# Shaping a minibinder for BolA

The binder covers a patch of helices and neighbouring strand edge on BolA, a DNA-binding transcriptional regulator from Acetobacteraceae. The binder is helical and 94 residues long.

Target sequence: MGKSQMRLNRMKKIVETALAPQEMAIEDESHRHAHHSAVKHAEIGGGETHYRMVIVSQKFMGMNRVQRSRLVHELLREEFTTGLHALALTLKTPEEYESLPKIRP

Starting binder: MTEKERELERRIAAAEEEPDDDEMFDALVNVLVKYARAGIDAEIGVRAFSRAQRAYRERLGPGSKLYQEFISSMRDEFRYEGLSAEYEAVLAEQ

Co-folded model of the target and the binder:
Amino acid sequence: MGKSQMRLNRMKKIVETALAPQEMAIEDESHRHAHHSAVKHAEIGGGETHYRMVIVSQKFMGMNRVQRSRLVHELLREEFTTGLHALALTLKTPEEYESLPKIRP
Amino acid sequence: MTEKERELERRIAAAEEEPDDDEMFDALVNVLVKYARAGIDAEIGVRAFSRAQRAYRERLGPGSKLYQEFISSMRDEFRYEGLSAEYEAVLAEQ
Repeated sequence: MGKSQMRLNRMKKIVETALAPQEMAIEDESHRHAHHSAVKHAEIGGGETHYRMVIVSQKFMGMNRVQRSRLVHELLREEFTTGLHALALTLKTPEEYESLPKIRP
Repeated sequence: MTEKERELERRIAAAEEEPDDDEMFDALVNVLVKYARAGIDAEIGVRAFSRAQRAYRERLGPGSKLYQEFISSMRDEFRYEGLSAEYEAVLAEQ
């Protein structure tokens, strides 16, 4: 619970404050990169290096996907100084998100 | 080669293999935006863009709205990086 949730919670709060998202999902994907040297040498806090985020926000209206990606990376730039290595982002407006093809059950 | 460069190359390869067009767009953006390439030579990033846009163009066709959105978005990113001339050179090769 402790330190591994701290980065997730910080990023969540930053995104909520800046983008007021209608939907947000954050997944720690550090396990997919366990063979990387940073993870192999980790002692305390070895996770929390790679995240997947889905952010749905009306504030993305009028922005292309690169502008959205740059905005989110800039919002979270401090995390890259403390161990965050990569973000895999899906950044949509609510209209775009509702229009995505869905696989039916 | 640094671990960051190896990770970039793995992400490029994975994005090129993504079968869903919309997901490939997002995957390419995740690899090609300046912050995702921090600590990697600009020349490597330009070559990655050249490879990615060629693959995406071949997959979707030059008239595709998704392809057009991709190259327009990357124009803004390369301008932000100070690499507009390199961007134009890549597209002139087409």

Every structure and change in binding described here is computed, not measured.

At the start, the binder's helix 2 places Asp22 and Asp26 against target Arg65 and Lys92, Val29 and Val33 against target Val66, and Asn30 beside the strand. Helix 4 adds salt bridges from Glu69 to target Arg65 and from Glu77 to target Arg70.

Each candidate is compared with the working design, the best so far, and its substitutions are kept only where stated. All substitutions are in the binder.

## 1. F25L+N30D+K34L

Does F25L+N30D+K34L compromise binding?

Prediction: Yes, binding is compromised.

In helix 2, Phe25 rests on target Arg65, Asn30 hydrogen-bonds to the backbone of target Leu89, and Lys34 has no lasting partner. The candidate has no reliable placement, so contacts cannot single out a cause.

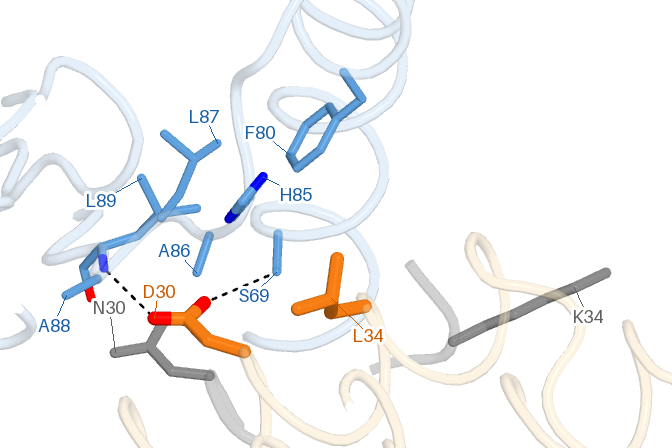
N30D and K34L near target Ser69, Phe80 and Leu89, with old side chains gray, new ones orange and target residues blue. Here and below, any dashes link polar atoms that lie close in one sampled model; only those that persist from model to model count as bonds in the text.

## 2. F25L+R37M+S73D

Is F25L+R37M+S73D a better binder, a worse binder, or equivalent?

Prediction: A much worse binder.

Ser73 in helix 4 lies against target Asn64 and Val66, while Arg37 has no regular contact. The candidate's position is uncertain. Aspartate may be costly beside valine, which cannot offset its charge.

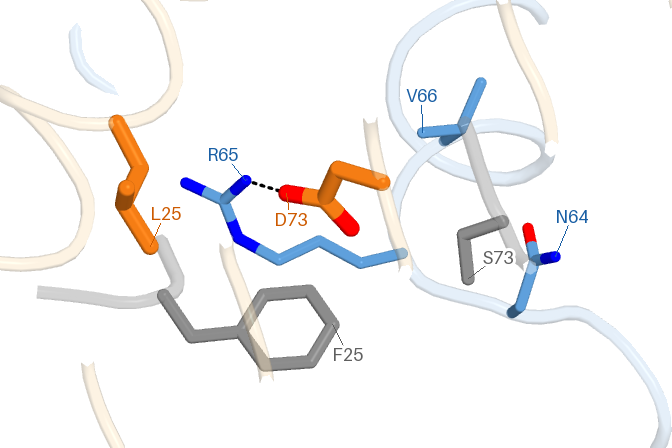
S73D and F25L with target Asn64, Arg65 and Val66.

## 3. E3N+E7K+S73R

Is E3N+E7K+S73R affinity-enhancing, affinity-reducing, or affinity-neutral?

Prediction: Strongly affinity-reducing.

Neither helix 1 glutamate has a steady partner, so Ser73 is the only contact residue changed. No dependable complex emerges. With both charges faring badly there, the site may prefer a small, neutral residue, though neither substitution is isolated.

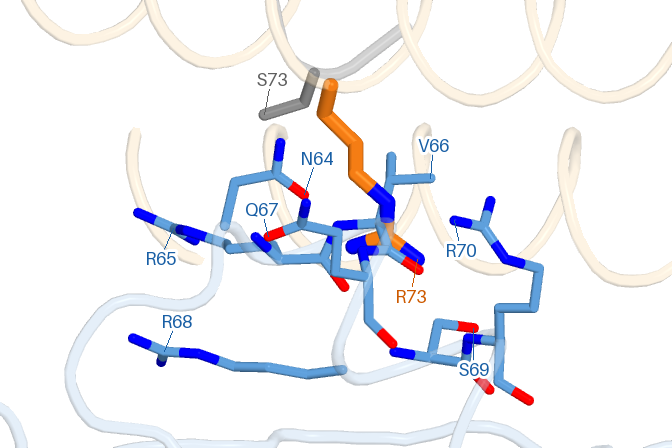
S73R overlaid on the earlier pose, beside target Asn64 through Arg70.

## 4. E23D+K34L+A55R

Would E23D+K34L+A55R make the binder better?

Prediction: Probably, yes.

Leu34 settles against target His73 and Phe80, rings that suit a hydrophobic side chain and that lysine did not engage. Positions 23 and 55 stay out of contact. The binder shifts: Arg11 reaches target His85 and Asn30 hydrogen-bonds to target Ser69, while Tyr35 leaves target His73 and Ser73 leaves target Asn64.

Leu34 is the plausible contributor, although it also appears in candidate 1. All three substitutions enter the working design.

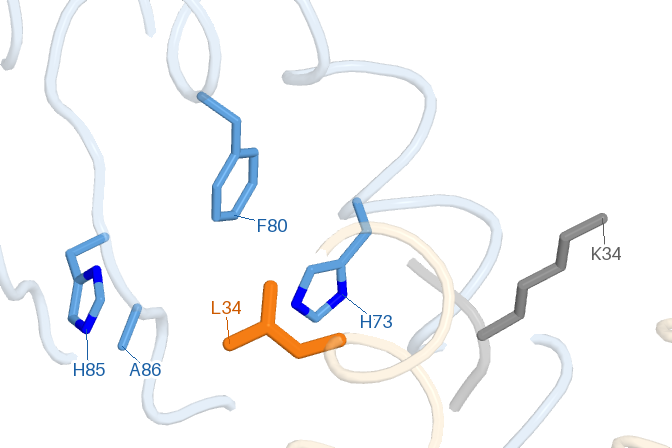
K34L near target His73 and Phe80, with the old binder overlaid on the new pose.

## 5. E7T+V29T+Y80W

Does E7T+V29T+Y80W favour binding or disfavour it?

Prediction: It disfavours it.

Thr7 drops the hydrogen bond that Glu7 now makes to target His85, and Arg11 stops packing there. Thr29 still meets target Arg65 and Val66, but brings a hydroxyl into a nonpolar contact. Trp80, like tyrosine, lies on target Arg70. A new salt bridge from Asp26 to target Lys92 apparently cannot compensate.

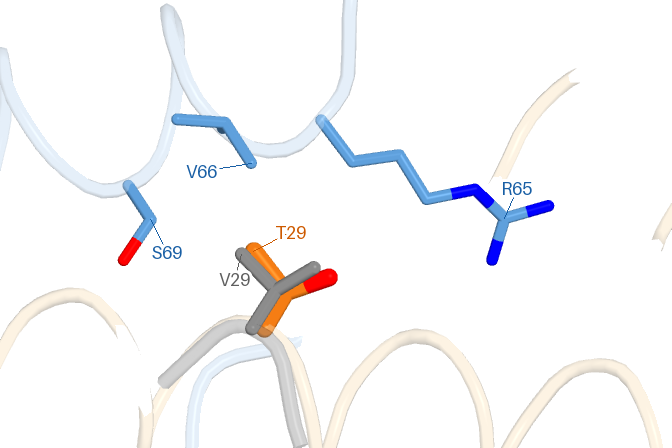
V29T with target Arg65, Val66 and Ser69.

## 6. D22Q+L66W+E69Q

Is binding compromised by D22Q+L66W+E69Q?

Prediction: Yes, severely.

Asp22 and Glu69 both form salt bridges with target Arg65, which neutral glutamine cannot do. Tryptophan also adds bulk where Leu66 only grazes that arginine. The candidate cannot be placed with confidence, and lost charge pairing is a likely reason.

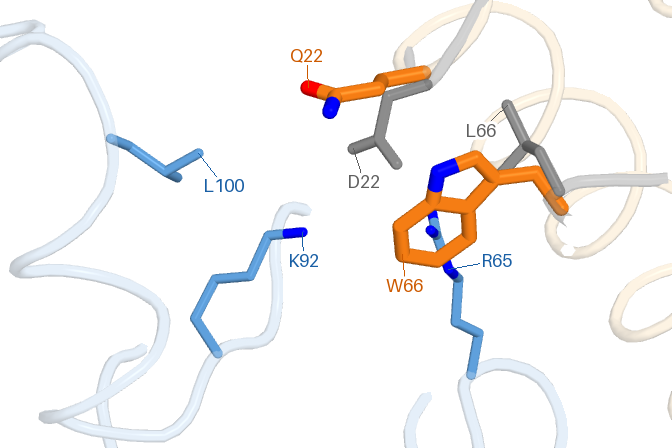
D22Q and L66W overlaid on the earlier pose, near target Arg65 and Lys92.

## 7. R10W+R37E+E69F

How does R10W+R37E+E69F compare: better, worse, or equivalent?

Prediction: Far worse.

Arg10 has no stable contact, but Arg37 now lies on target His73 and pairs with target Glu74, which glutamate could repel. Phe69 removes an acid from target Arg65. Either might explain why no clear binding mode appears.

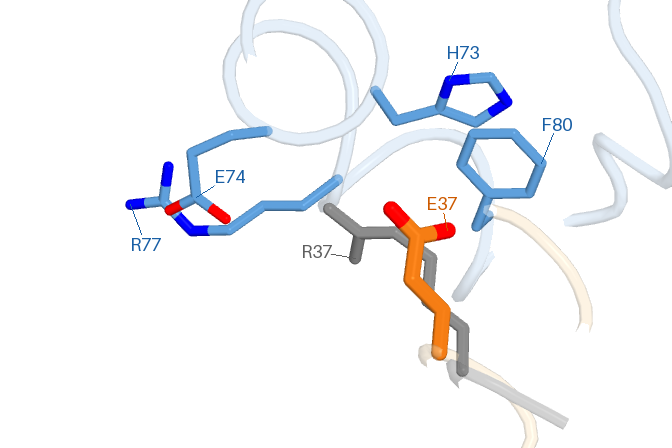
R37E overlaid on the earlier pose, near target His73, Glu74 and Phe80.

## 8. F25L+R37M+Y80R

Would you categorise F25L+R37M+Y80R as enhancing, reducing, or neutral for affinity?

Prediction: Roughly affinity-neutral.

Leu25 keeps the packing on target Arg65. Met37 trades the salt bridge to target Glu74 for packing, and stays on target His73. Arg80 still contacts target Arg70 despite their like charges, while Asp22 loses its backbone hydrogen bond to target Arg65. The tolerance of Leu25 and Met37 here points toward S73D as the trouble in candidate 2, though the background differs.

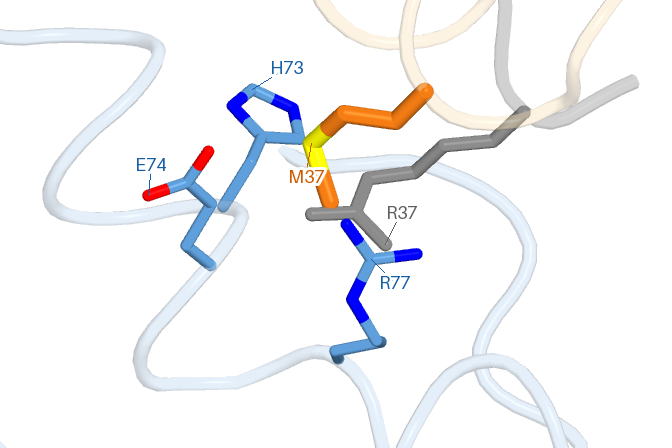
R37M with target His73, Glu74 and Arg77.

## 9. D26R+L32Q+L66I

Would D26R+L32Q+L66I improve the binder?

Prediction: Probably not; it looks far worse.

Asp26 pairs with target Arg65, so arginine here would turn attraction into repulsion. Leu32 and Leu66 only brush the target, though they may support the fold. With the complex unresolved, charge reversal is the leading suspect.

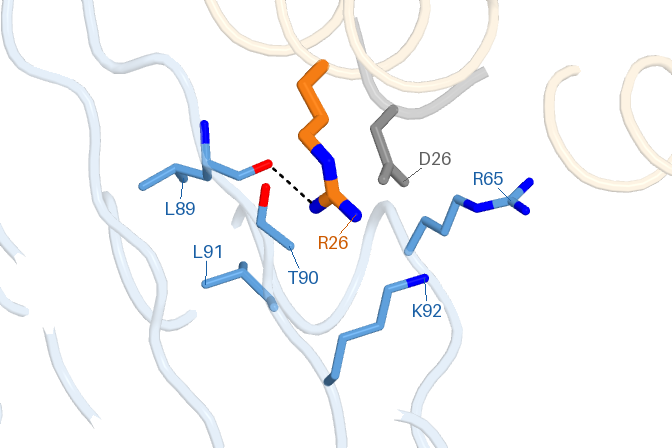
D26R near target Arg65, Leu89 and Lys92.

## 10. D22E+V29Y+D76E

Is binding favoured or disfavoured by D22E+V29Y+D76E?

Prediction: Strongly disfavoured.

Asp22 and Asp76, partners of target Arg65 and Arg70 respectively, lengthen but keep their charge. Tyrosine is much larger than Val29, which fits against target Arg65 and Val66. Crowding there could explain the lack of a credible pose.

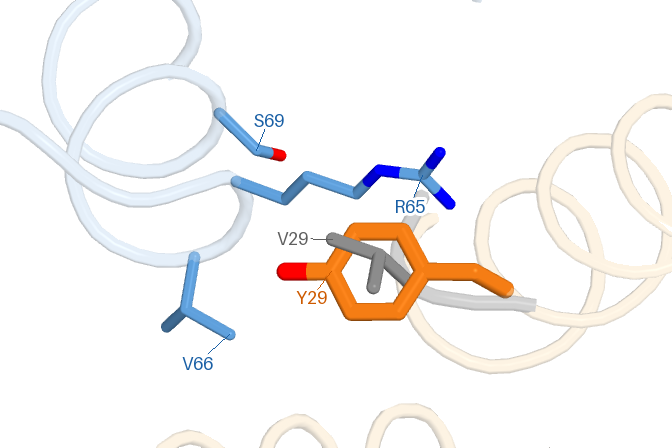
V29Y with target Arg65, Val66 and Ser69.

## 11. D22E+N30D+R37M

Does D22E+N30D+R37M compromise binding?

Prediction: It doesn't; it strengthens it greatly.

Glu22 keeps the salt bridge to target Arg65, but gives up the backbone hydrogen bond and the link to target Lys92. Asp30 retains asparagine's hydrogen bonds to target Ser69 and the Leu89 backbone, and adds contact with target His73. Met37 leaves target Glu74 and joins Leu34 on target His73 and Phe80.

A larger hydrophobic patch and extra negative charge against a basic surface may both help. Each substitution has appeared in an unsuccessful candidate, so context seems to matter. All three join the working design.

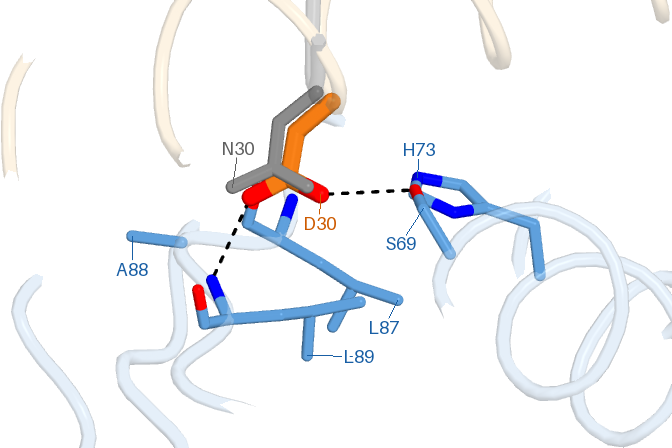
N30D with target Ser69, His73 and Leu89.

## 12. E18R+E22A+L66P

Does E18R+E22A+L66P give a better, worse, or equivalent binder?

Prediction: A far worse binder.

Glu18, in a loop, pairs with target Arg52; Arg18 sets like charges together instead. Ala22 loses the bridge to target Arg65, as does Glu69, perhaps because Pro66 distorts helix 4. Asp30 picks up a salt bridge to that arginine, apparently too little to compensate.

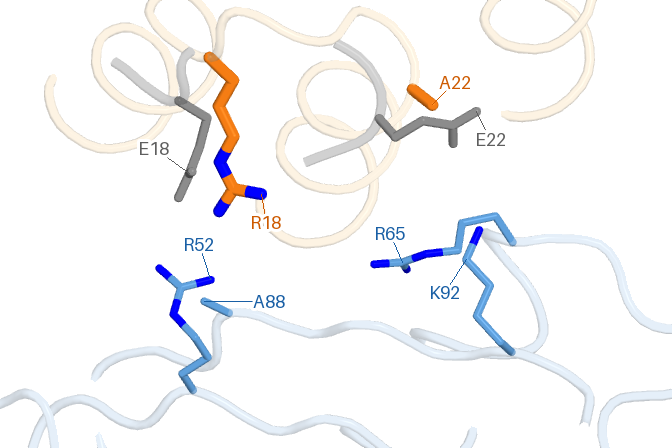
E18R and E22A near target Arg52, Arg65 and Lys92.

## 13. D26K+D30P+L34K

Does D26K+D30P+L34K enhance affinity, reduce it, or leave it alone?

Prediction: It reduces affinity sharply.

Lys26 reverses a charge facing target Arg65. Pro30 removes the side-chain hydrogen bonds and may kink helix 2. Lys34 replaces the leucine on target His73 and Phe80. Any of these could account for the undefined binding position.

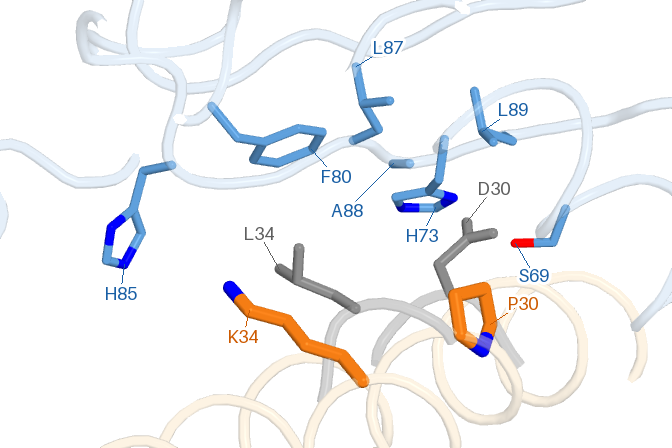
D26K's companion substitutions D30P and L34K overlaid on the earlier pose, near target Ser69, His73, Phe80 and Leu89.

## 14. E7I+E18D+E22A

Would the binder be better with E7I+E18D+E22A?

Prediction: Probably not; it looks much worse.

Ile7 cannot reproduce the hydrogen bond to target His85, nor Ala22 the bridge to target Arg65. Asp18 stays acidic but may fall short of target Arg52. No trustworthy pose is available to separate these possibilities.

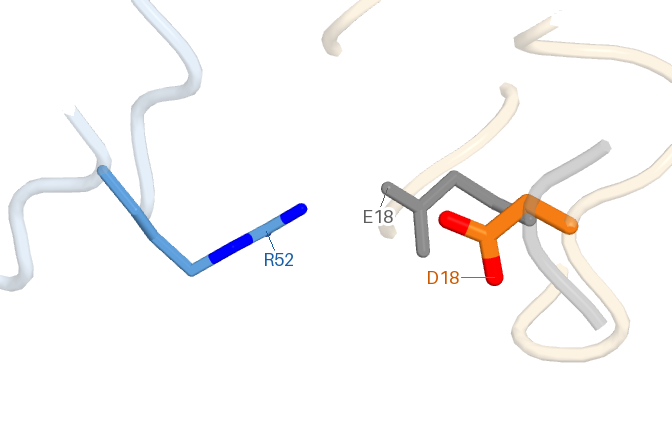
E18D overlaid on the earlier pose, beside target Arg52.

## 15. R11Q+E22D+Y80R

Does R11Q+E22D+Y80R favour or disfavour binding?

Prediction: Neither, it seems.

Gln11 only skims target His85, losing arginine's hydrogen bonds. Asp22 keeps the bridge to target Arg65 and recovers the backbone bond and the link to target Lys92. Arg80 remains near target Arg70 but also pairs with target Glu74. Gains may offset losses, and either acid seems workable at position 22.

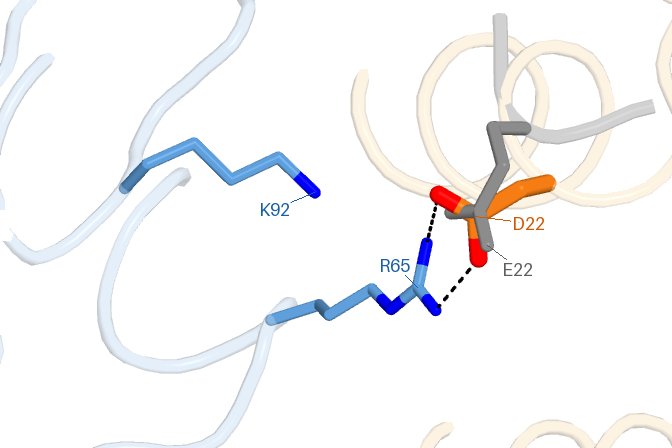
E22D with target Arg65 and Lys92.

## 16. L66E+A85Q+E86A

Is binding compromised with L66E+A85Q+E86A?

Prediction: Yes, heavily.

Glu66 loses leucine's faint contact with target Arg65, and the two helix 5 positions have no partner before or after. Yet the binder shifts, separating Glu18 from target Arg52, Leu34 from target His73, and Glu69 from target Arg65. The effect looks indirect, possibly through the binder's own packing.

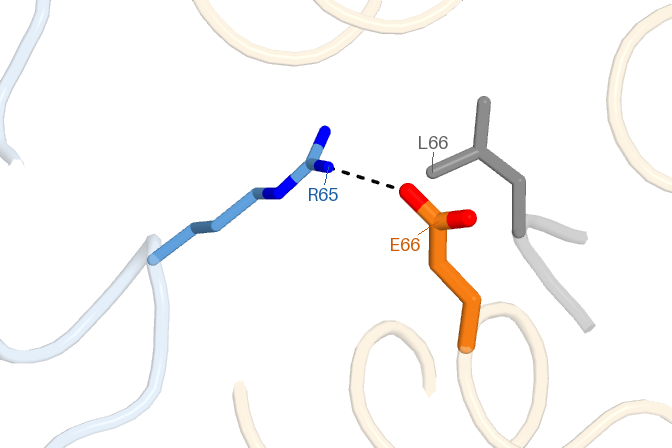
L66E beside target Arg65.

## 17. E7H+V33Y+L66F

Is the binder better, worse, or equivalent with E7H+V33Y+L66F?

Prediction: Much worse.

His7 abandons target His85 for target His33 and His50. Tyr33 keeps valine's contacts with target Arg70 and His73 but loses target Ser69, and Phe66 has no partner. The binder moves, breaking Glu18's salt bridge and Arg11's bond to the target His85 backbone. The larger ring at position 33 may be pushing it aside.

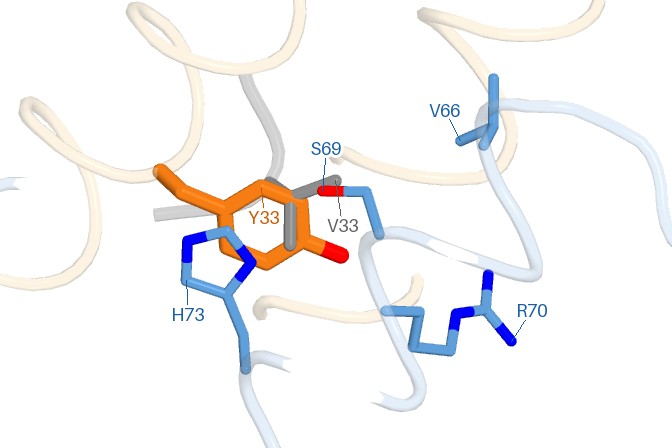
V33Y with target Val66, Ser69, Arg70 and His73.

## 18. E7Q+F25L+V29A

Which describes E7Q+F25L+V29A: affinity-enhancing, affinity-reducing, or affinity-neutral?

Prediction: Affinity-reducing.

Leu25 and Ala29 keep their contacts with target Arg65 and Val66 respectively, and Leu32 now reaches that valine too. However, Gln7 loses its hold on target His85, Arg11 loses its backbone bond there, and Glu69 parts from target Arg65. These polar losses may outweigh the retained packing.

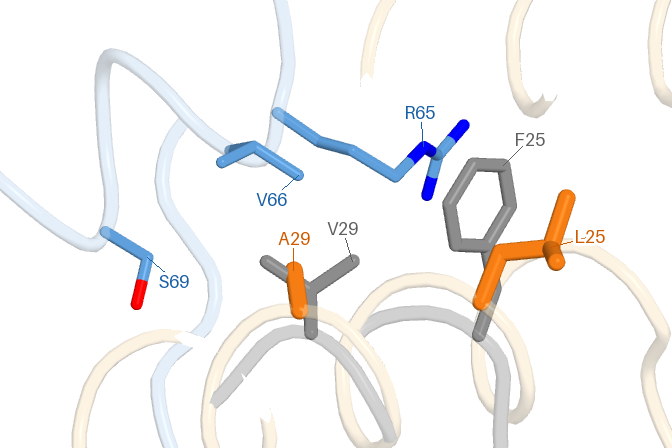
V29A and F25L with target Arg65, Val66 and Ser69.

## 19. R11A+V29A+E69Q

Would R11A+V29A+E69Q make a better binder?

Prediction: Probably not; it looks far worse.

Ala11 removes hydrogen bonds to target His85, Ala29 offers target Val66 less surface, and Gln69 cannot form a salt bridge with target Arg65. The candidate's placement is unreliable, perhaps because three separate contacts weaken together.

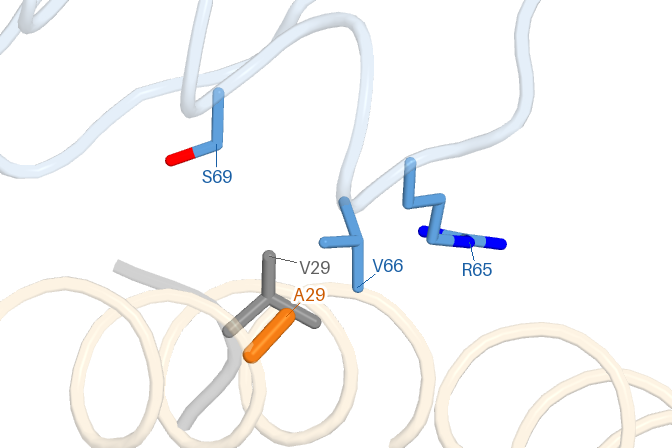
V29A overlaid on the earlier pose, near target Arg65, Val66 and Ser69.

## What this target wants

Candidate 11 is the best overall, carrying D22E+E23D+N30D+K34L+R37M+A55R. Its modelled interface is confident, and its predicted binding is far better than the starting binder's.

Final binder: MTEKERELERRIAAAEEEPDDEDMFDALVDVLVLYAMAGIDAEIGVRAFSRAQRRYRERLGPGSKLYQEFISSMRDEFRYEGLSAEYEAVLAEQ

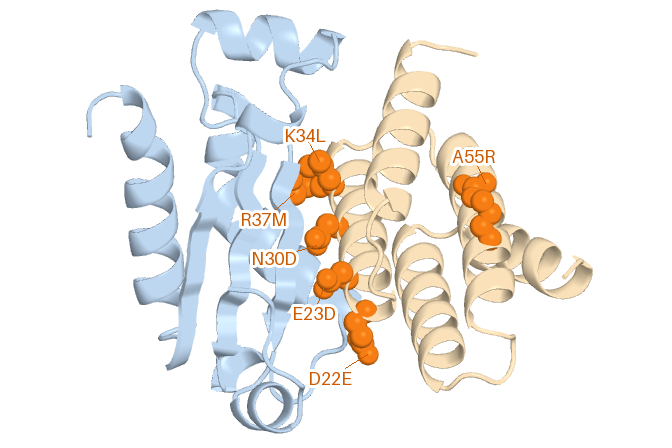
The final complex, with the target pale blue, the binder pale orange and side chains changed from the start as orange spheres.

The predictions favour acids at binder positions 22, 26 and 69 around target Arg65, and glutamate at 18 for target Arg52. Binder Glu7 and Arg11 hydrogen-bond to target His85, with Arg11 apparently the more replaceable. Binder Asp30 links target Ser69 to the strand backbone.

For packing, they favour compact valines at binder positions 29 and 33, and hydrophobic Leu34 and Met37 against target His73 and Phe80. Binder Asp76, Glu77 and Tyr80 complete the interface around target Asn64, Val66 and Arg70. Binder positions 25 and 80 tolerate some change.

The predictions argue against neutralising or reversing the acids facing target arginines, bulky rings at binder positions 29 and 33, charge at 73, prolines within helices, and replacing Leu66. Because substitutions always come in groups, each preference remains an inference.